Side-chain replacements in a minibinder for a Lentinula phosphatase-like protein

The target is a protein-tyrosine phosphatase-like protein from Lentinula.

Target sequence: MSHCSADQYPTPLLLACEYPSTPKNPYRPKLDALLKAGVCTFIDLTECGELSPYSNILCGRAALLGIDPATIEYHNFPIRSLPQSAESMNYVLDVLRDNEVRTRISAVHCRGGIGRTGMVIGCWLVQSGIAKDGDEALQIIAKEWCTVEKCKRFSHSPETGPQFQFVQQWMRRDRSWCASLQKAQSVV

Starting binder sequence: MTEEEAEKLAERIIKAIAEELGKSPEEIKKKRKIYKVDGKEYALFIFTVGDNEFYIRFLAKLKK

Co-folded model of the target and the binder:
């Protein structure tokens, strides 16, 4: 039975959200909620020093909730405003693909879950085959975004013209699993 | 995933948010939409609490 078919057996499962920790009492409610919902892999798009890290407490929170910490993955793939390389995005998408194949739920986030997260969602839609190209991916996102309360304050996801262009220009790439896994292991 | 599986996951997320934030399910605003793109169906769930303090969007490709 082939695992390379375009008709993937695992259904893509991706949550996109804002940073799941805030300075108040944030480490328990938002992070714990994602863990209890079954999120196994956290993809943090924020830059070093941008926000207070939660990575050092993640396994401890999982253990307190009765979740085996060995099943939890954390990946930090910082996205700067511009330009983002196709290679760095490929690493993010490979982690998402790996988790989909293993039937694991991933959460992708930046600070607000809008700009950088919108870039990842757009490229993911193309890479997964949900969208035929970047223009279709952006149309799906725009349709989705107009239903979100945040759209009243942040009219677009992704947020900026260059972020839109990055998604517009995204071309699906196949079979780069090995590079992604090597990078993820070096971070862990 | 099936639409039923997507709804079950959405309910797990709601339950987890309510329990961890000390909120009732009614305090978690949920917007739900099924839409089609080129014959493919997608389930979108959006969860917000209070003044949009915690916001998650969940997009899954459905299969029939």
């Amino acid at each position: 039975m082939s695992h390379c078919s375009a008709d993937q057996y695992p259904t893509p499962l991706l949550l996109a959200c804002e940073y799941p920790s805030t300075p108040k009492n944030p480490y328990r409610p938002k992070l714990d909620a994602l863990l209890k919902a079954g999120v196994c892999t956290f993809i943090d798009l924020t830059e070093c020093g941008e926000l207070s890290p939660y990575s050092n407490i993640l396994c401890g929170r999982a253990a307190l909730l009765g979740i085996d910490p060995a099943t939890i993955e954390y990946h930090n793939f910082p996205i700067r405003s511009l330009p983002q390389s196709a290679e760095s995005m490929n690493y993010v998408l490979d982690v998402l693909r790996d988790n989909e194949v293993r039937t694991r739920i991933s959460a992708v986030h930046c600070r607000g879950g809008i700009g950088r997260t919108g870039m990842v969602i757009g490229c993911w839609l193309v890479q997964s085959g949900i969208a035929k190209d970047g223009d279709e991916a952006l149309q799906i996102i725009a349709k989705e975004w107009c239903t979100v309360e945040k759209c009243k304050r942040f009219s677009h996801s992704p947020e900026t013209g260059p972020q839109f262009q990055f998604v517009q220009q995204w071309m699906r790439r196949d079979r780069s699993w090995c590079a992604s896994l090597q990078k993820a292991q070096s971070v862990v | 995933m099936t639409e039923e599986e997507a709804e079950k996951l959405a309910e797990r997320i709601i339950k987890a948010i309510a329990e961890e934030l000390g909120k009732s399910p009614e305090e978690i605003k949920k917007k739900r939409k099924i839409y089609k793109v080129d014959g493919k169906e997608y389930a979108l769930f959006i969860f917000t609490v209070g003044d949009n303090e915690f916001y998650i969007r969940f997009l899954a490709k459905l299969k029939k």

All structures and binding effects here are computed predictions, untested by experiment.

The first candidate changes E to M at position 20, in the binder's helix. The glutamate lies against target P29, D32 and K36, salt-bridging to K36 despite the like charge of D32 nearby. The replacement is likely a setback, so the starting design remains the current lead. No reliable bound arrangement emerges, perhaps because methionine offers K36 no polar partner.

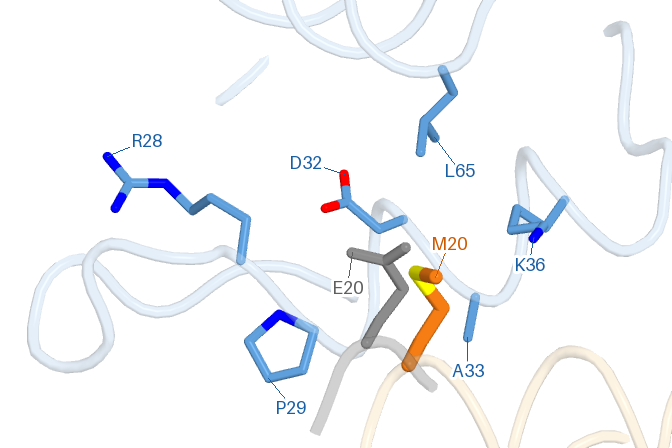
E to M at position 20 near target P29, D32 and K36, with the old side chain gray, the new one orange and target residues blue. In every panel, a dashed line is a polar contact in that particular model; the text goes by what most predictions agree on, which may be fewer bonds.

The next candidate combines E to L at position 20 with L to A at position 44, where the leucine, on the binder's second strand, rests against target E144. This form is predicted to grip the target less tightly and is dropped. Its placement is uncertain. Losing the K36 partner and shrinking a packing side chain could each contribute.

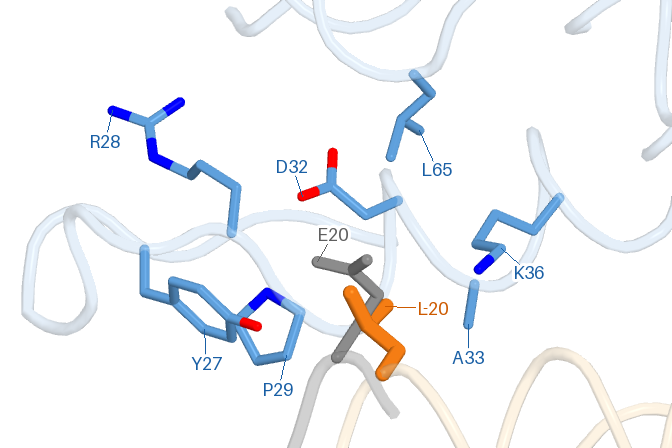
E to L at position 20, with target P29, D32 and K36.

On the binder's third strand comes I to Q at position 56. The isoleucine sits against target L15 and L34. Per the model, the replacement probably impairs recognition severely, and isoleucine stays. No dependable pose is found. A polar amide is plausibly a poor fit between leucines, which cannot repay the hydrogen bonds it gives up with water.

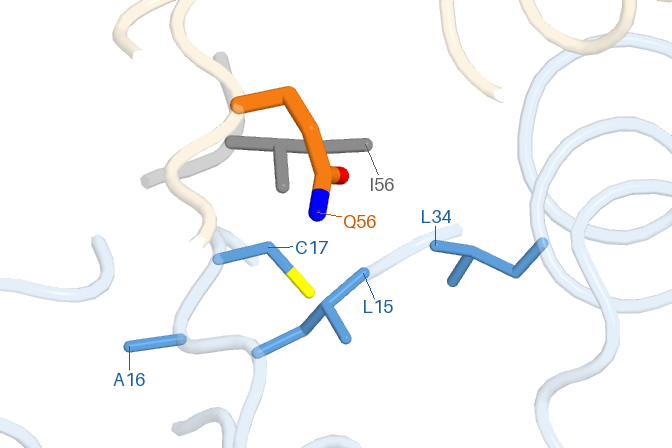
I to Q at position 56, laid onto the earlier design's pose, with target L15 and L34.

Another candidate tries E to R at position 20, the glutamate between target D32 and K36. This is likely a step backward and is set aside. The model cannot place the binder with confidence. Arginine might complement D32, but it would also confront K36 with a positive charge.

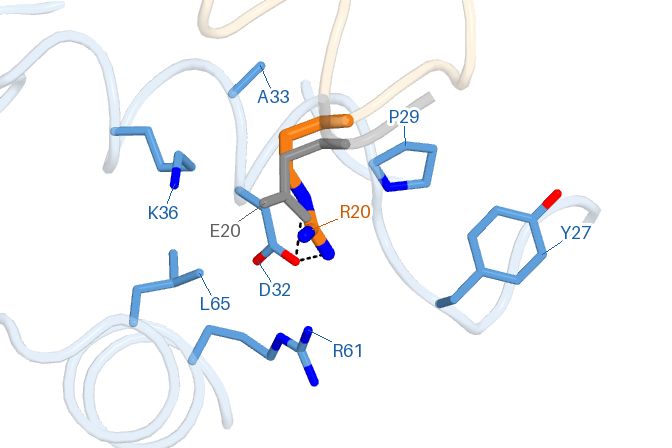
E to R at position 20, with target D32 and K36.

Three strand replacements come together: Y to R at position 35, L to I at position 59 and K to R at position 61. The tyrosine touches target I140, the leucine pairs its backbone with target L14 and packs against W124, and the lysine touches target P12 and I130. This form is expected to grip more tightly and becomes the current lead. Binder R35 salt-bridges to target E144, and I59 keeps the leucine's contacts. Binder R61 bridges to target E100 and pairs its backbone with P12. The added charge pairs and backbone bonding may explain the gain, though no single replacement can claim it.

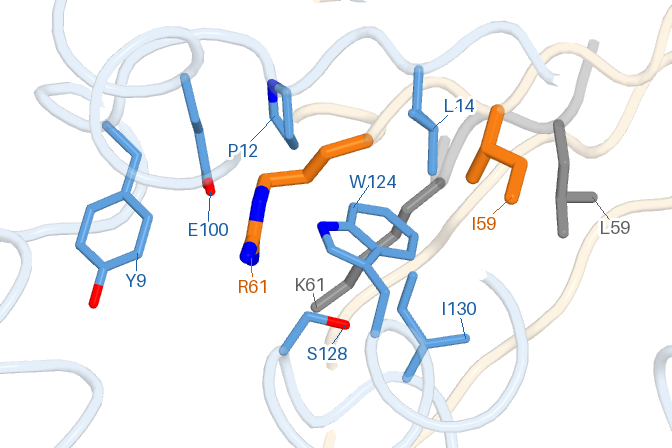
K to R at position 61 and L to I at position 59, with target P12, L14, E100 and W124.

At the binder's N-terminus, the candidate is M to Y at position 1. The methionine touches target T11 and hydrogen-bonds to it through its backbone. The model suggests that tyrosine probably weakens recognition, so methionine stays. The ring still touches T11, but the hydrogen bond disappears. A bulkier, stiffer side chain may seat the chain end less comfortably.

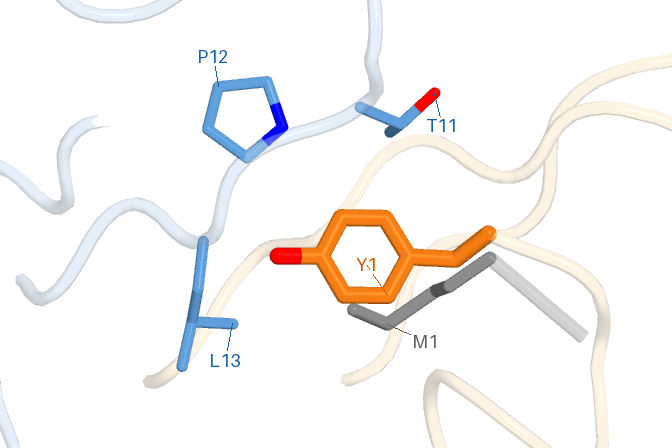
M to Y at position 1, with target T11, P12 and L13.

In the helix, E to L at position 19 replaces another glutamate that salt-bridges to target K36. It is likely a setback and is not kept. Leucine only grazes K36, and small contact gains elsewhere apparently do not make up for the lost charge pair.

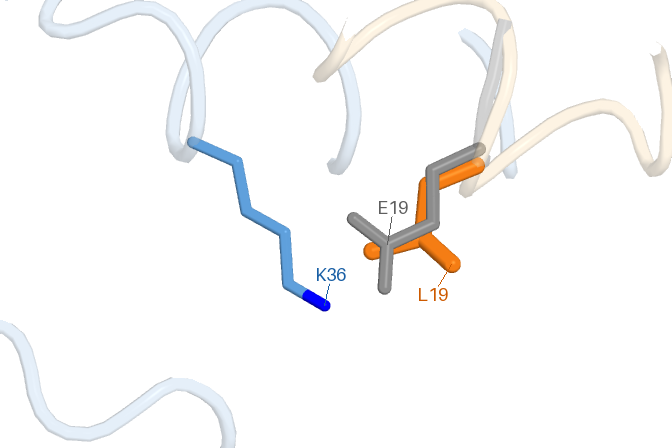
E to L at position 19, with target K36.

The next candidate makes I to E at position 46, N to D at position 52 and R to L at position 57. The second-strand isoleucine touches target E144 and V148, and the loop asparagine touches target E149 and K150. The third-strand arginine pairs its backbone with target A16, packs against I121, and hydrogen-bonds to S157 and the G113 backbone. This form is predicted to hold the target less tightly and is discarded. Binder E46 keeps V148 and bonds to the target's E149 backbone, while D52 scarcely reaches target R153. Binder L57 retains only the backbone pairing. Losing the arginine's reach is a plausible cause, but the replacements cannot be separated.

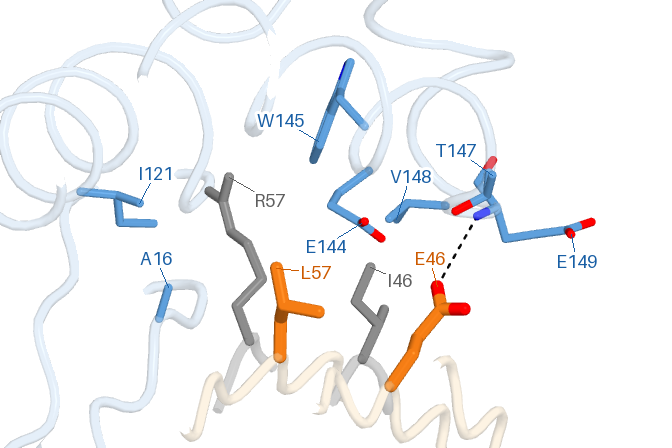
R to L at position 57 and I to E at position 46, with target A16, I121, E144, V148 and E149.

Two helix neighbors change together, E to I at position 20 and L to Q at position 21. The glutamate contacts target D32, A33 and K36, and the leucine covers target P29 and K30. Per the model, the pair probably impairs recognition, leaving the current lead in place. Isoleucine packs against P29, D32 and K36 without the salt bridge, and glutamine just brushes P29. Each position may have received the kind of chemistry better suited to the other.

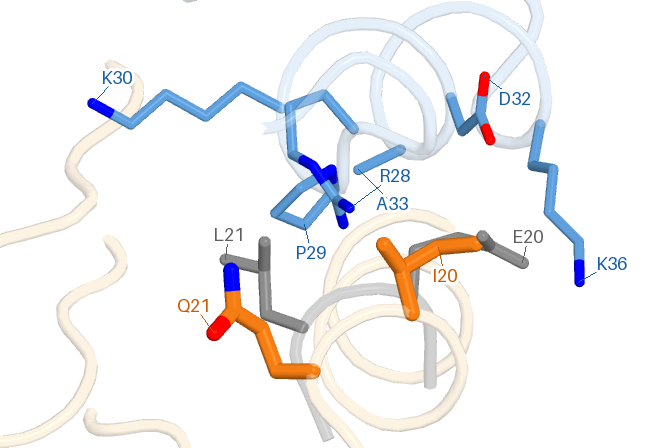
E to I at position 20 and L to Q at position 21, with target P29, K30, D32 and K36.

A turn earlier in the helix come A to V at position 16 and I to Q at position 17. The alanine lies against target K36 and A37, and the isoleucine against target A33. The combination is likely a major setback and is abandoned. No convincing complex is modeled. Valine may crowd the closely packed helices, or glutamine may put a polar group on a nonpolar surface.

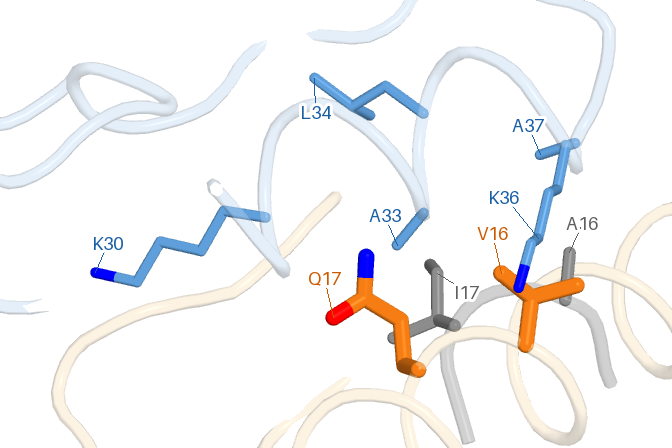
A to V at position 16 and I to Q at position 17, with target A33, K36 and A37.

Next, E to K at position 20 joins I to L at position 46. The glutamate bridges to target K36, and the isoleucine touches target E144 and V148. This form is expected to grip far less tightly and is dropped. Its pose is unreliable. Repulsion between the new lysine and K36 would fit the arginine result, although leucine's different branching may also matter.

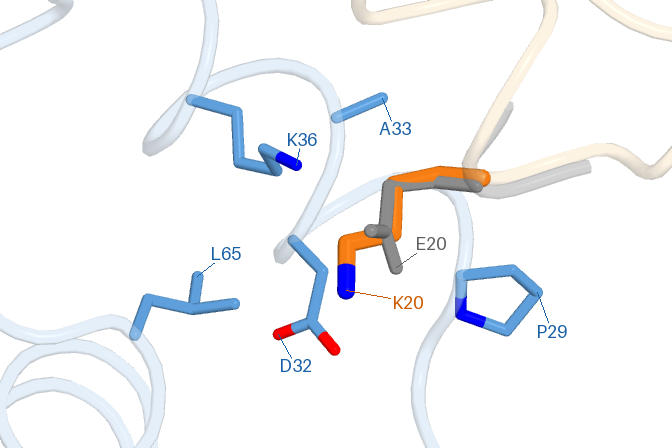
E to K at position 20, with target D32 and K36.

Another pairing is E to N at position 20, the partner of target K36, and F to I at position 58, where the third-strand phenylalanine rests on target L13 and L15. In the model, this probably leaves recognition about intact, and the current lead is retained. Asparagine hydrogen-bonds to K36 and the target's P29 backbone, while isoleucine keeps only L15. A neutral hydrogen-bonding group may therefore serve at position 20, though the two effects could be offsetting each other.

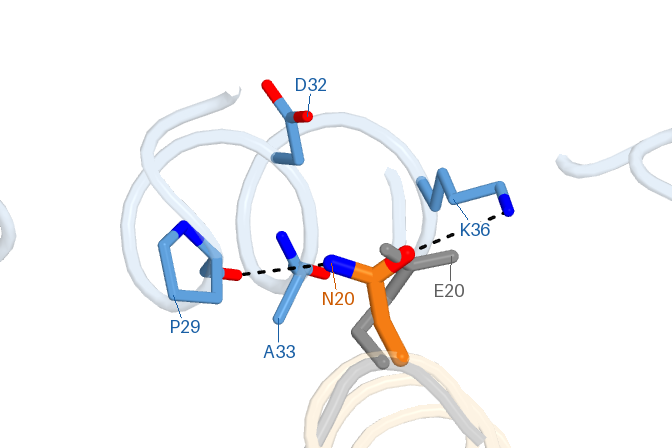
E to N at position 20, with target P29, D32, A33 and K36.

The following candidate combines N to D at position 52 with F to I at position 58. The asparagine touches target E149 and K150, and the phenylalanine target L13 and L15. This is likely an improvement and becomes the current lead. The aspartate salt-bridges to target R153, the isoleucine touches both leucines, and binder K33 gains a bridge to target E144. The new charge pairs may help. Both replacements appeared in earlier candidates that brought no gain, so their effects may depend on what accompanies them.

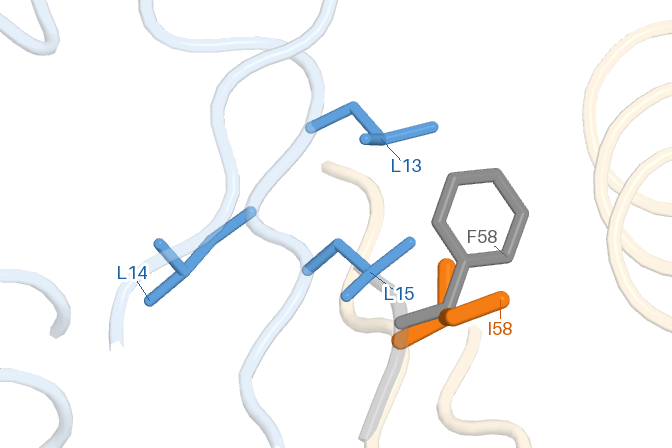
F to I at position 58, with target L13, L14 and L15.

Then come D to N at position 38 and Y to H at position 55. The loop aspartate has no lasting target contact. The third-strand tyrosine packs against target W145, V148 and K150, and its backbone bonds to target E18. This form is predicted to grip more tightly and takes over as the current lead. Asparagine hydrogen-bonds to target E136, while histidine keeps the E18 bond and K150 but leaves W145 and V148. Removing a negative charge near E136 could help, but the contacts do not show whether histidine contributes.

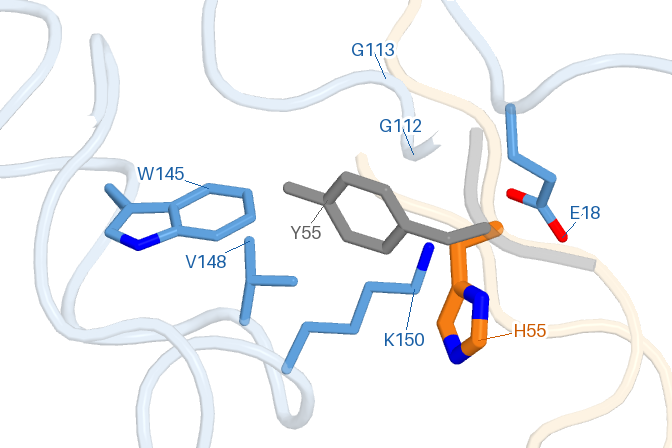
Y to H at position 55, with target E18, W145, V148 and K150.

Early in the helix, L to Q at position 9 replaces a leucine resting on target L13. Per the model, this probably enhances recognition, and it joins the current lead. Glutamine lies against target T11, binder M1 settles onto target T11 and L13, and binder R12 bonds to the target's A37 backbone. Meanwhile, binder R61 loses its pairing with target P12 and its contact with I130. The helix may sit better with a polar residue here, though these mixed changes give no clear explanation.

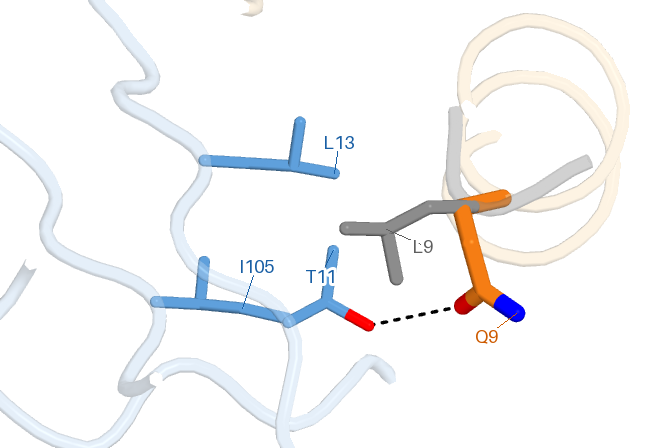
L to Q at position 9, with target T11 and L13.

The next candidate alters each strand, with K to R at position 33, T to N at position 48 and R to L at position 57. The lysine touches target E144, and the threonine makes no steady contact. The arginine contacts target A16 and W145 and bonds to the G113 backbone. The set is likely a large setback and is discarded. Binder R33 bridges to target E144 and N48 touches target E149, but L57 keeps only target A16. The bridge from binder D52 to target R153 also goes. As before, leucine cannot reach G113, making position 57 a suspect without isolating it.

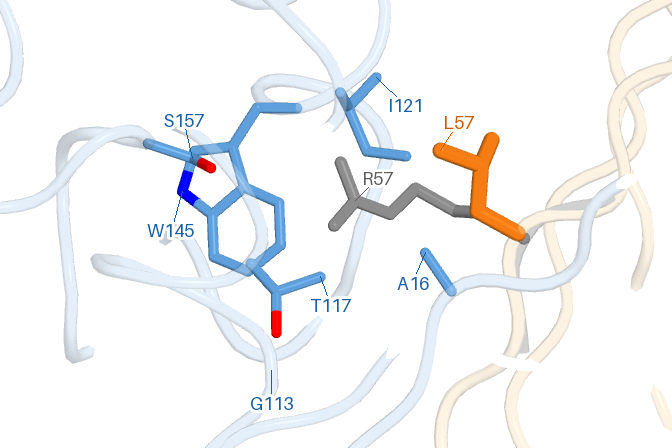
R to L at position 57, with target A16, G113 and W145.

On the second strand, Y to F at position 42 accompanies T to N at position 48. The tyrosine rests on target I130, while the threonine has no regular partner. This form is expected to grip less tightly and is not kept. Phenylalanine touches target I130 and I140, and asparagine hardly meets target E149. Elsewhere, the bridge from binder K29 to E149 and a hydrogen bond from binder H55 to target E18 disappear. Those losses may outweigh the extra packing, but either replacement could be responsible.

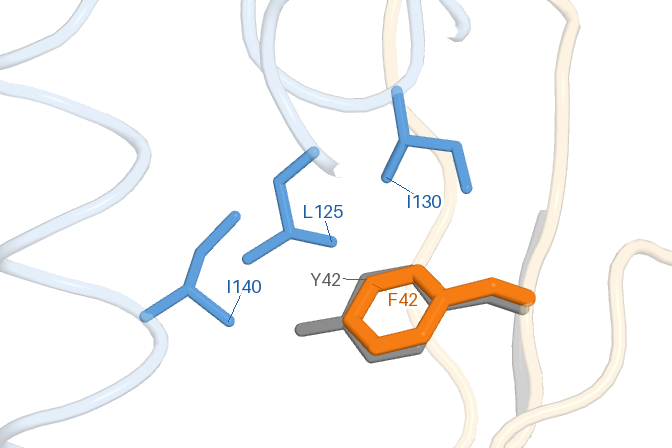
Y to F at position 42, with target I130 and I140.

The best design overall is the current lead established by glutamine at position 9. It also carries R35, N38, D52, H55, I58, I59 and R61. It is predicted to bind far better than the starting design, with a confidently modeled interface.

Final binder sequence: MTEEEAEKQAERIIKAIAEELGKSPEEIKKKRKIRKVNGKEYALFIFTVGDDEFHIRIIARLKK

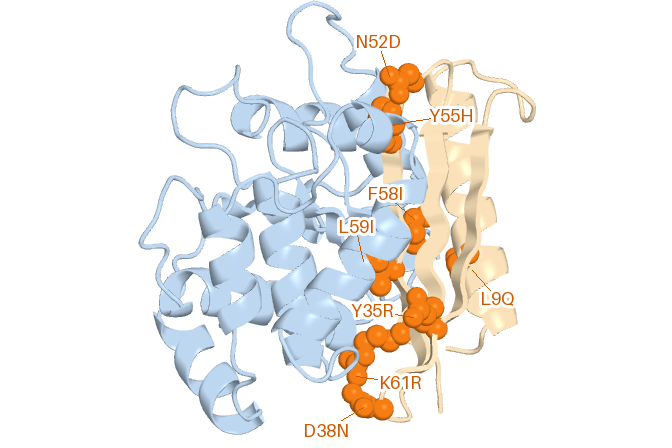
The final complex, with the target pale blue, the binder pale orange and side chains that differ from the start as orange spheres.

The predictions favor a binder whose third strand pairs with the target's backbone at L14 and A16, through positions 59 and 57. That strand does well with nonpolar side chains at 56, 58 and 59, against target L15, L13 and W124, and with a long arginine at 57 reaching target G113. On the helix, the favored pattern is a small alanine at 16 and nonpolar residues at 17 and 21, facing the target's helix from P29 to A37, with glutamine preferred over leucine at 9. Position 20 suits a glutamate, or possibly an asparagine, that can bond to target K36. Around this core, the favored designs match charges: binder R35 with target E144, binder D52 with target R153, and binder R61 with target E100.

The clearest things to avoid, according to single replacements, are glutamine at 56, methionine or arginine at 20, leucine at 19 and tyrosine at 1. Combined replacements also argue, less directly, against leucine at 57, other nonpolar or positive residues at 20, and added bulk at 16 together with polarity at 17.